Client: The target is a DUF488 family protein from Phycisphaerae: MIKVKHLMDALEPDDGQRLWVEAVGLARDLREWCKVDHVLSHLGPSANLTDWFEKHPDGYDYFRTRYHEALAKSPYKVALQHLAKAAIDENFTLLHTGDDPSQNAASALHEFLSELRAWSPKQEG

The starting nanobody, numbered sequentially, is: DVQLVESGGGLVQPGGSLRLSCAASESISIDHIDAWYRQGPGEQRELVAVITRDKHTGYADSVKGRFTISRDNAKNMVYLLMSNLRPEDTAVYYCNRGDYDPWGQGTQVTVSS

Predicted complex (target, then binder):
């Protein structure tokens, strides 16, 4: 299962592996203090797209579409497919610091992973 | 480079209060997490409080309920209100955004009768 949470939300037993997915990095002592298992900033939206969305908060649909296009072309698409498959048997939490709990980079990535899961079961046979 | 300047330290009696300030030259918007650290004599620097740009907060157990971190995004300021101070709070206090920035000189807090 994959959840989306704010970085500062209370830890829950079913969080599983806690994954930071914003494009900006997260320093080691903050990772440890916030119990972040992996920093996956390379899967985040570009700095330019992030800056654009900060200036256009009404523009989530455009932000998500451009982010999904980048993920689909990314050299990390295979890693994203593996994460989507692993989430069948394991828990993961995507972490963000956005103001809106439903319109942020982690929620957009969650949606992308859900679509990959729906399309992928035949590839491993 | 972002320059971080800590201020507001001093000598206080046990049970007293101090308010520390952290001024940044700019670029706070790139890292949405600010932190206060402290380093006591002969000890490692430790995190005591964190705040996100959207003002979610976290505290070390040793200071929870006594310290309050806050920020003013318009002024690029981060604060630490310390109440009910104890001798074990004696340390040099630093602000930083993890270790992305050069460390400032810090501000000394001494709690002694």
């Amino acid at each position: 299962m994959i959840k989306v949470k704010h970085l500062m939300d209370a830890l829950e037993p079913d969080d599983g592996q806690r994954l930071w997915v914003e494009a900006v990095g997260l320093a080691r002592d903050l990772r440890e203090w916030c119990k972040v298992d992996h920093v996956l900033s390379h899967l985040g939206p570009s700095a330019n797209l992030t800056d654009w969305f900060e200036k256009h908060p009404d523009g989530y649909d455009y932000f998500r579409t451009r982010y999904h296009e980048a993920l689909a072309k990314s050299p990390y698409k295979v890693a994203l497919q593996h994460l989507a498959k692993a989430a069948i048997d394991e828990n993961f939490t995507l972490l963000h610091t956005g103001d809106d709990p439903s319109q942020n980079a982690a929620s957009a990535l969650h949606e992308f992973l859900s679509e990959l899961r729906a399309w992928s079961p035949k590839q491993e046979g | 480079d972002v320059q971080l300047v800590e201020s507001g330290g001093g000598l206080v009696q046990p049970g007293g209060s101090l308010r520390l300030s952290c001024a940044a030259s700019e670029s706070i918007s790139i890292d949405h997490i600010d932190a206060w650290y402290r380093q006591g004599p002969g000890e490692q620097r430790e995190l005591v409080a964190v705040i996100t740009r959207d003002k979610h907060t976290g505290y070390a157990d040793s200071v929870k309920g006594r310290f309050t971190i806050s920020r003013d995004n318009a002024k690029n300021m981060v604060y630490l209100l310390m109440s009910n101070l104890r001798p074990e709070d004696t340390a040099v206090y630093y602000c930083n955004r993890g270790d992305y920035d050069p460390w400032g000189q810090g501000t000394q807090v001494t709690v002694s009768s």

Consultant: All structures here are predicted, and whether a substitution strengthens, weakens or maintains binding is computed rather than measured.

Client: What does D54E in the binder's CDR2 do?

Consultant: The calculation disfavors it. Binder Asp54 hydrogen-bonds to target His6 and rests against target Asp99 despite their like charges. Glutamate keeps no stable contact and the pose shifts, suggesting that one extra carbon spoils the fit.

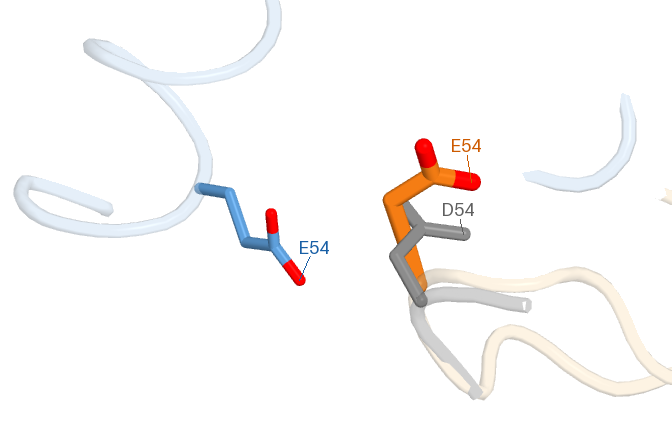
D54E near the target's Glu54, with the old binder overlaid on the new pose, the old side chain gray, the new orange and target residues blue. Dashes in these pictures mark polar contacts in a single prediction; the description keeps to bonds found in a majority of the models.

Client: How about V50G in CDR2 with D99Y in CDR3?

Consultant: The pair is strongly disfavored, and no reliable binding mode emerges. Binder Val50 sits against target Met8 and Trp33, while binder Asp99 only grazes target Ala27. Glycine would remove hydrophobic packing, though the bulky tyrosine could also be responsible.

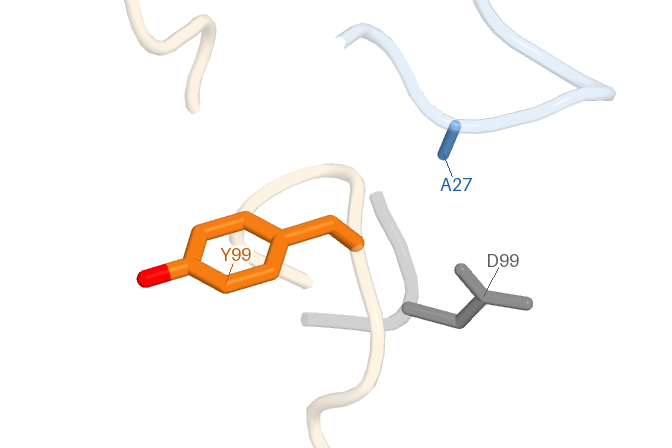
D99Y beside target Ala27.

Client: And G98D with D99E, both in CDR3?

Consultant: These are disfavored. Binder Glu99 gains packing with target Ala27, a hydrogen bond to the target's Arg28 backbone and a salt bridge with its Arg31. Binder Asp98 finds no lasting partner, and target Leu30 trades binder Leu47 for Val50. New polar contacts alone do not ensure a better prediction.

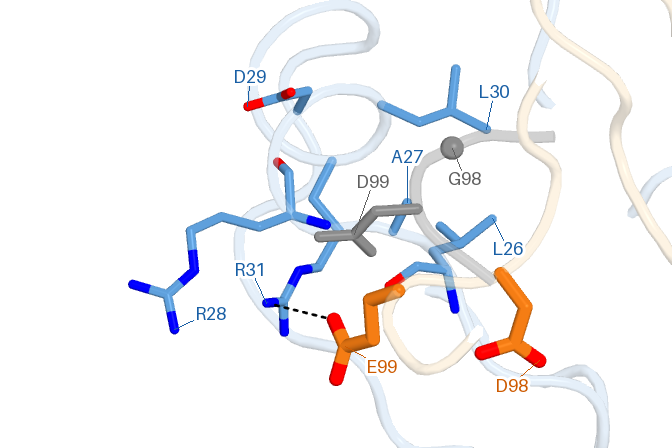
G98D and D99E along target Leu26 through Arg31.

Client: What follows from D54Q and G58V in CDR2?

Consultant: The calculation strongly disfavors them and cannot place the binder confidently. Glutamine removes the charge near target Asp99 but, like glutamate, may be too long. Valine adds bulk where binder Gly58 skims target Met8 and Trp33. Either could be the cause.

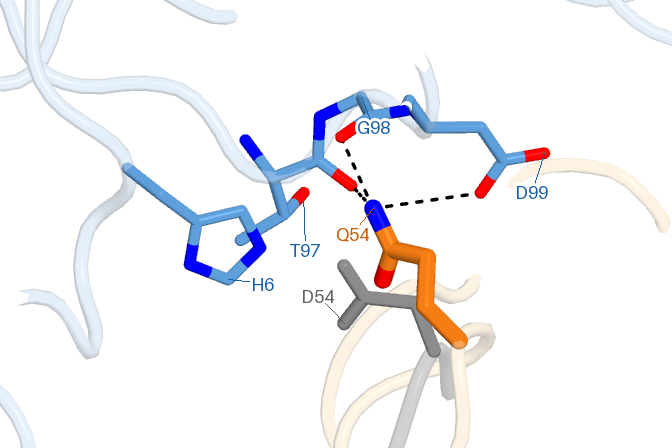
D54Q with target His6, Thr97, Gly98 and Asp99.

Client: Suppose the step is H56L in CDR2 with Y100W in CDR3?

Consultant: It is heavily disfavored, leaving the pose uncertain. Binder His56 lies against target His6 and Met8, and binder Tyr100 against target Ala27. Leucine gives up polarity and tryptophan needs more room, but their effects cannot be separated.

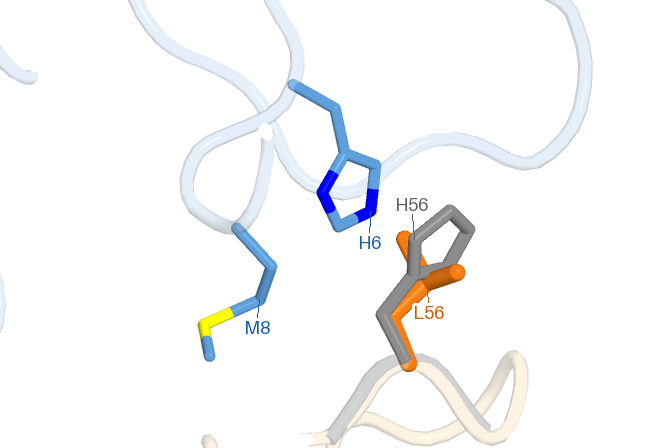
H56L by target His6 and Met8, with the variant overlaid on the earlier pose.

Client: What about Y59H in CDR2 with G98H?

Consultant: The calculation is indifferent. Binder position 59 brushes target Trp33 with either ring. Binder His98 settles against target Val24, whereas glycine only skirted target Ala27 and Leu30. A side chain evidently fits here, but the working design stays unchanged.

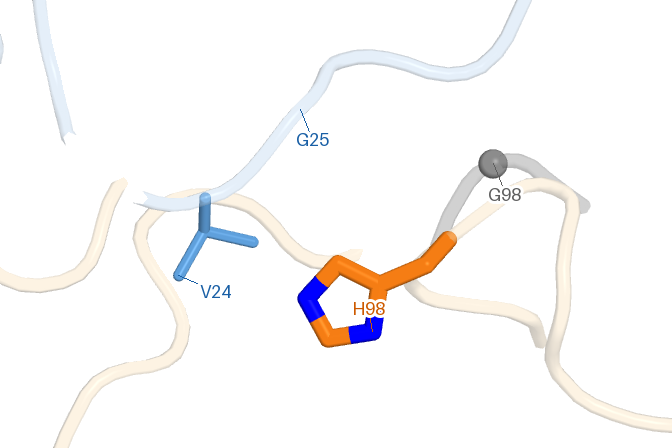
G98H near target Val24 and Gly25, with the old binder overlaid on the new pose.

Client: How do T52I and G58T fare in CDR2?

Consultant: They are strongly disfavored, with no dependable pose. Binder Thr52 nestles among target His6, Met8 and Thr97. Isoleucine adds bulk there and removes a hydroxyl, while threonine at binder position 58 may crowd target Met8 and Trp33.

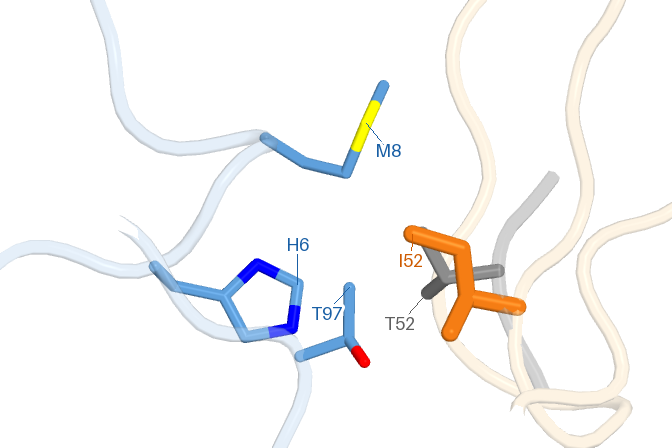
T52I among target His6, Met8 and Thr97.

Client: And Y59N alone?

Consultant: It is neither favored nor disfavored. Asparagine has the same glancing contact with target Trp33 as tyrosine, so the binder's ring seems dispensable.

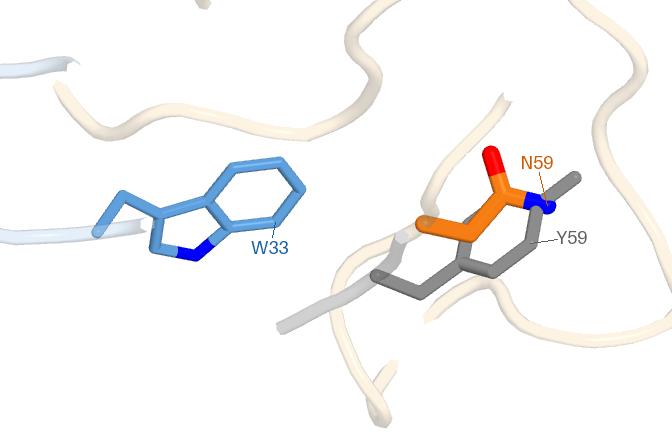
Y59N beside target Trp33.

Client: What happens with G98D and Y100S?

Consultant: The calculation disfavors this step. Binder Asp98 makes only faint contacts, and Ser100 loses tyrosine's packing with target Ala27. Binder Asp99 now meets target Ala27 and Leu30 but approaches the like-charged target Asp29, which loses its packing with binder Tyr37. Repulsion may contribute.

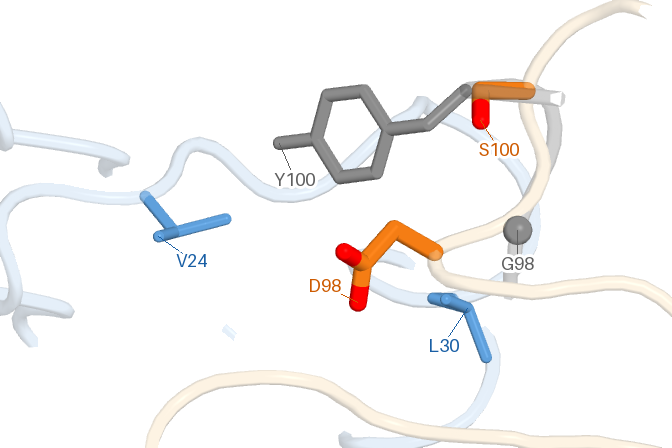
G98D and Y100S with target Val24 and Leu30, the old binder overlaid on the new pose.

Client: What does Y59F do?

Consultant: It comes out neutral. Without the hydroxyl, the ring still just reaches target Trp33, again suggesting that this binder position contributes little.

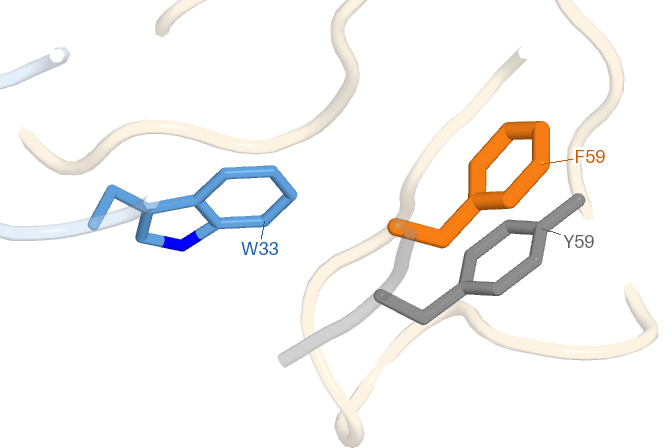
Y59F next to target Trp33.

Client: How about A35G in CDR1 with G58A?

Consultant: This is sharply disfavored, and no convincing complex forms. Binder Ala35 only brushes target Leu30, though glycine could loosen the fold. Every replacement of binder Gly58 has lost the pose, hinting at tight space, but each came with another substitution.

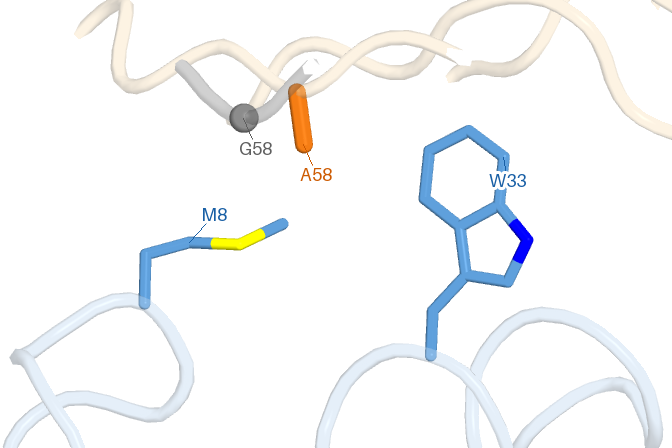
G58A with target Met8 and Trp33.

Client: And Y100N by itself?

Consultant: The calculation shows no preference. Asparagine gives up the binder's tyrosine contact with target Ala27, so that packing appears inessential.

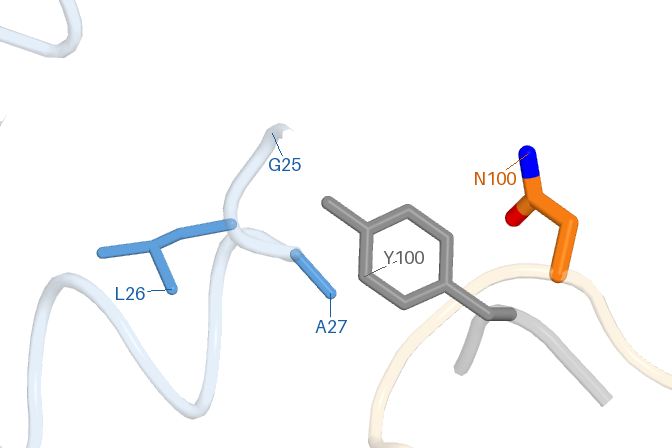
Y100N near target Gly25, Leu26 and Ala27.

Client: What about D31I in CDR1?

Consultant: It is favored and enters the working design. Neither side chain holds a steady target contact, yet binder Ile30 gains packing with target Asp51, and binder His32 with target Trp20 and Glu22. The effect seems indirect, perhaps from reshaping the loop or removing a negative charge near an acidic surface.

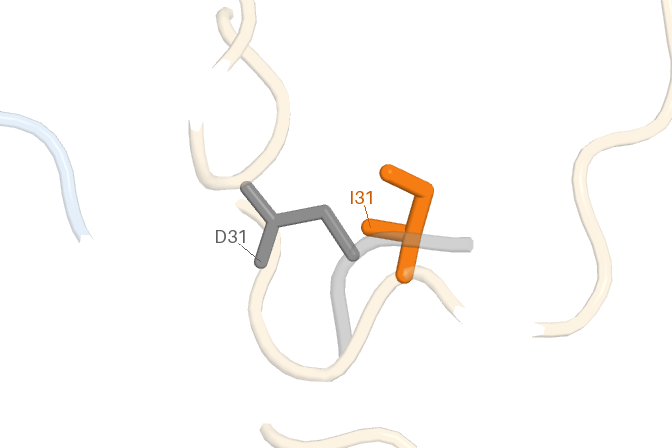
D31I, with no target residue close enough to be drawn.

Client: On that background, how do V50F and D99L fare?

Consultant: The calculation strongly disfavors them. Binder Phe50 keeps target Met8 and Trp33 and adds target Leu30 and Cys34, while binder Leu99 reaches target Val24. However, binder Thr52 loses target Met8. The large ring may displace its neighbors, although the leucine's share is unknown.

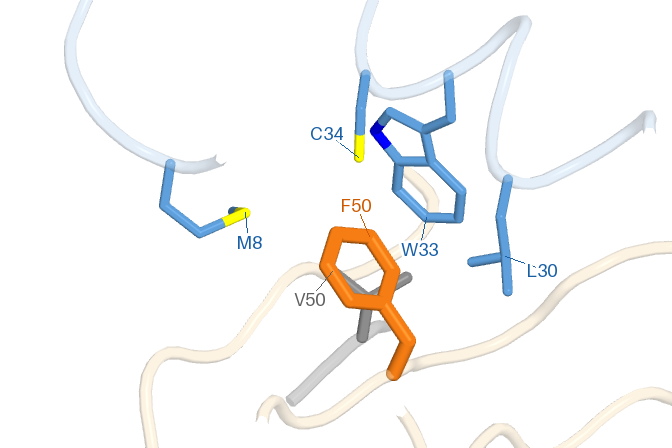
V50F among target Met8, Leu30, Trp33 and Cys34.

Client: And H32D in CDR1 with R53Y in CDR2?

Consultant: They are heavily disfavored, with no trustworthy pose. Binder His32 lies against target Trp20 and Glu22 and hydrogen-bonds to target Thr97, while binder Arg53 forms a salt bridge with target Glu54. The pair would bring negative charge toward one glutamate and withdraw positive charge from another, plausibly costly on both counts.

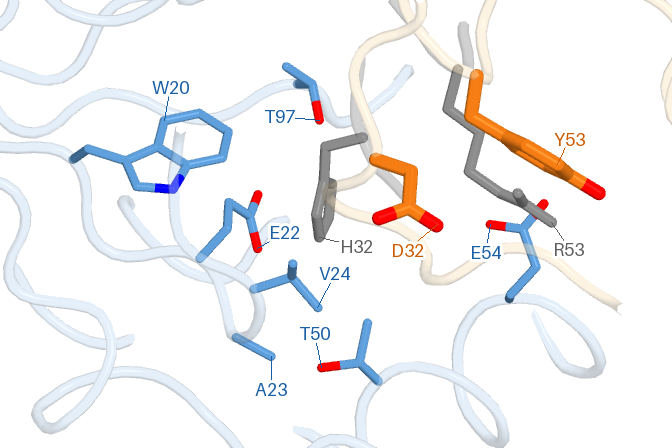
H32D and R53Y with target residues including Trp20, Glu22, Glu54 and Thr97, the variant overlaid on the earlier pose.

Client: What comes of I30V in CDR1 with H56R?

Consultant: The calculation favors them, and both join the working design. Binder Val30 keeps target Thr50 and Asp51, exchanges target Val24 for Glu54, and adds a backbone hydrogen bond to that Asp51. Binder Arg56 preserves packing with target His6 and Met8, and its long, positive side chain forms a salt bridge with target Asp9. Binder Arg53 shifts its packing from target Glu54 to Thr97. Either substitution could supply the gain.

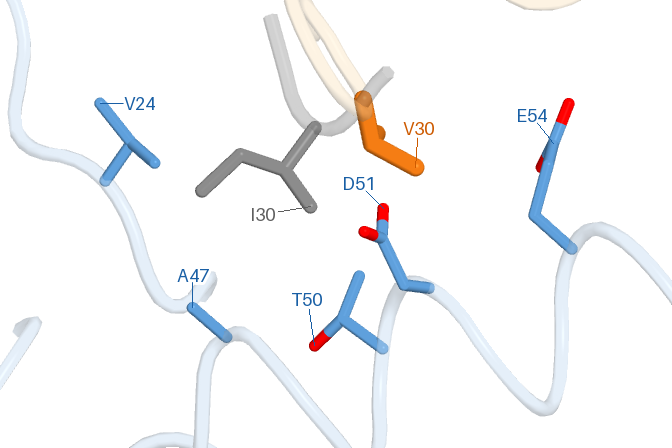
I30V with target Val24, Ala47, Thr50, Asp51 and Glu54.

Client: What about G98N with Y100H?

Consultant: This step is favored, and both are kept. Binder Asn98 retains the backbone hydrogen bond that glycine now makes with target Ala27, packs against target Val24 and hydrogen-bonds to the target's Gly25 backbone. Its amide can donate that bond, which aspartate cannot. Binder Tyr100 had drifted out of steady contact, whereas His100 meets target Ala27 and hydrogen-bonds to target Asp29. Both plausibly help, though neither is tested alone.

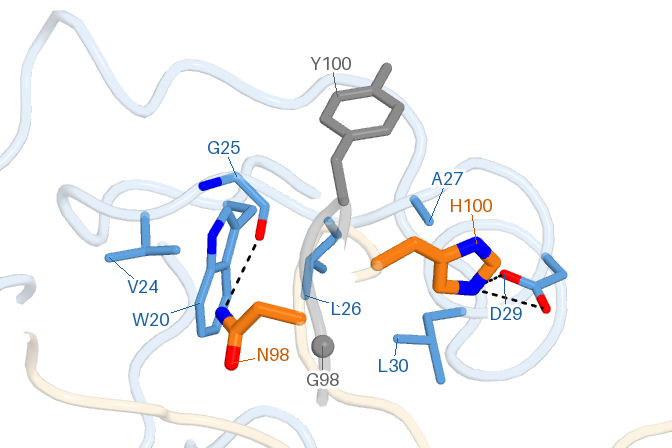
G98N and Y100H with target residues including Val24, Gly25, Ala27 and Asp29.

Client: Which design is best overall?

Consultant: The one carrying I30V, D31I, H56R, G98N and Y100H, which is strongly favored over the start and has a confidently predicted interface: DVQLVESGGGLVQPGGSLRLSCAASESISVIHIDAWYRQGPGEQRELVAVITRDKRTGYADSVKGRFTISRDNAKNMVYLLMSNLRPEDTAVYYCNRNDHDPWGQGTQVTVSS

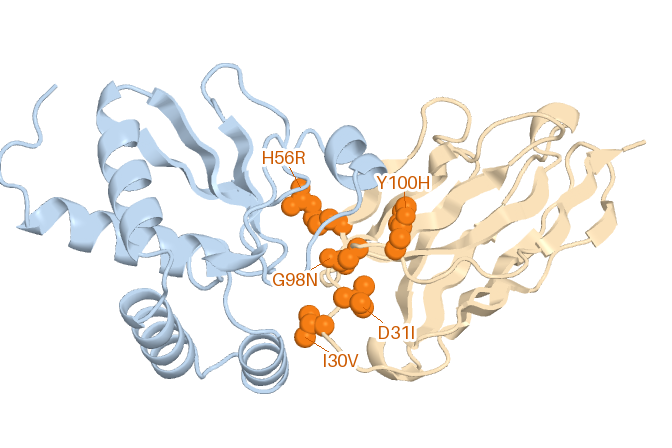
The final complex, with the target pale blue, the binder pale orange and side chains that differ from the start as orange spheres.

Client: What does this target want from a binder?

Consultant: The predictions favor moderately sized hydrophobic side chains, binder Ile33, Leu47 and Val50, against the patch formed by target Leu7, Met8, Leu26, Leu30 and Trp33. Binder Thr52 and the short Asp54 fit beside target His6.

Around this core, they favor partners for the target's acids: binder Arg53 for Glu54, Arg56 for Asp9, and Tyr37 and His100 for Asp29. Binder Asn98 suits the target's loop backbone. In CDR1, the preferred arrangement has Val30 on the target's helix, His32 by its Trp20 and Glu22, and isoleucine rather than aspartate at 31. Binder position 59 is permissive.

The predictions argue against lengthening binder Asp54. With less certainty, since these substitutions came in pairs, they also discourage replacing binder Gly58, greatly resizing Val50, enlarging Thr52, removing Arg53's charge, or placing aspartate at 32 or 98.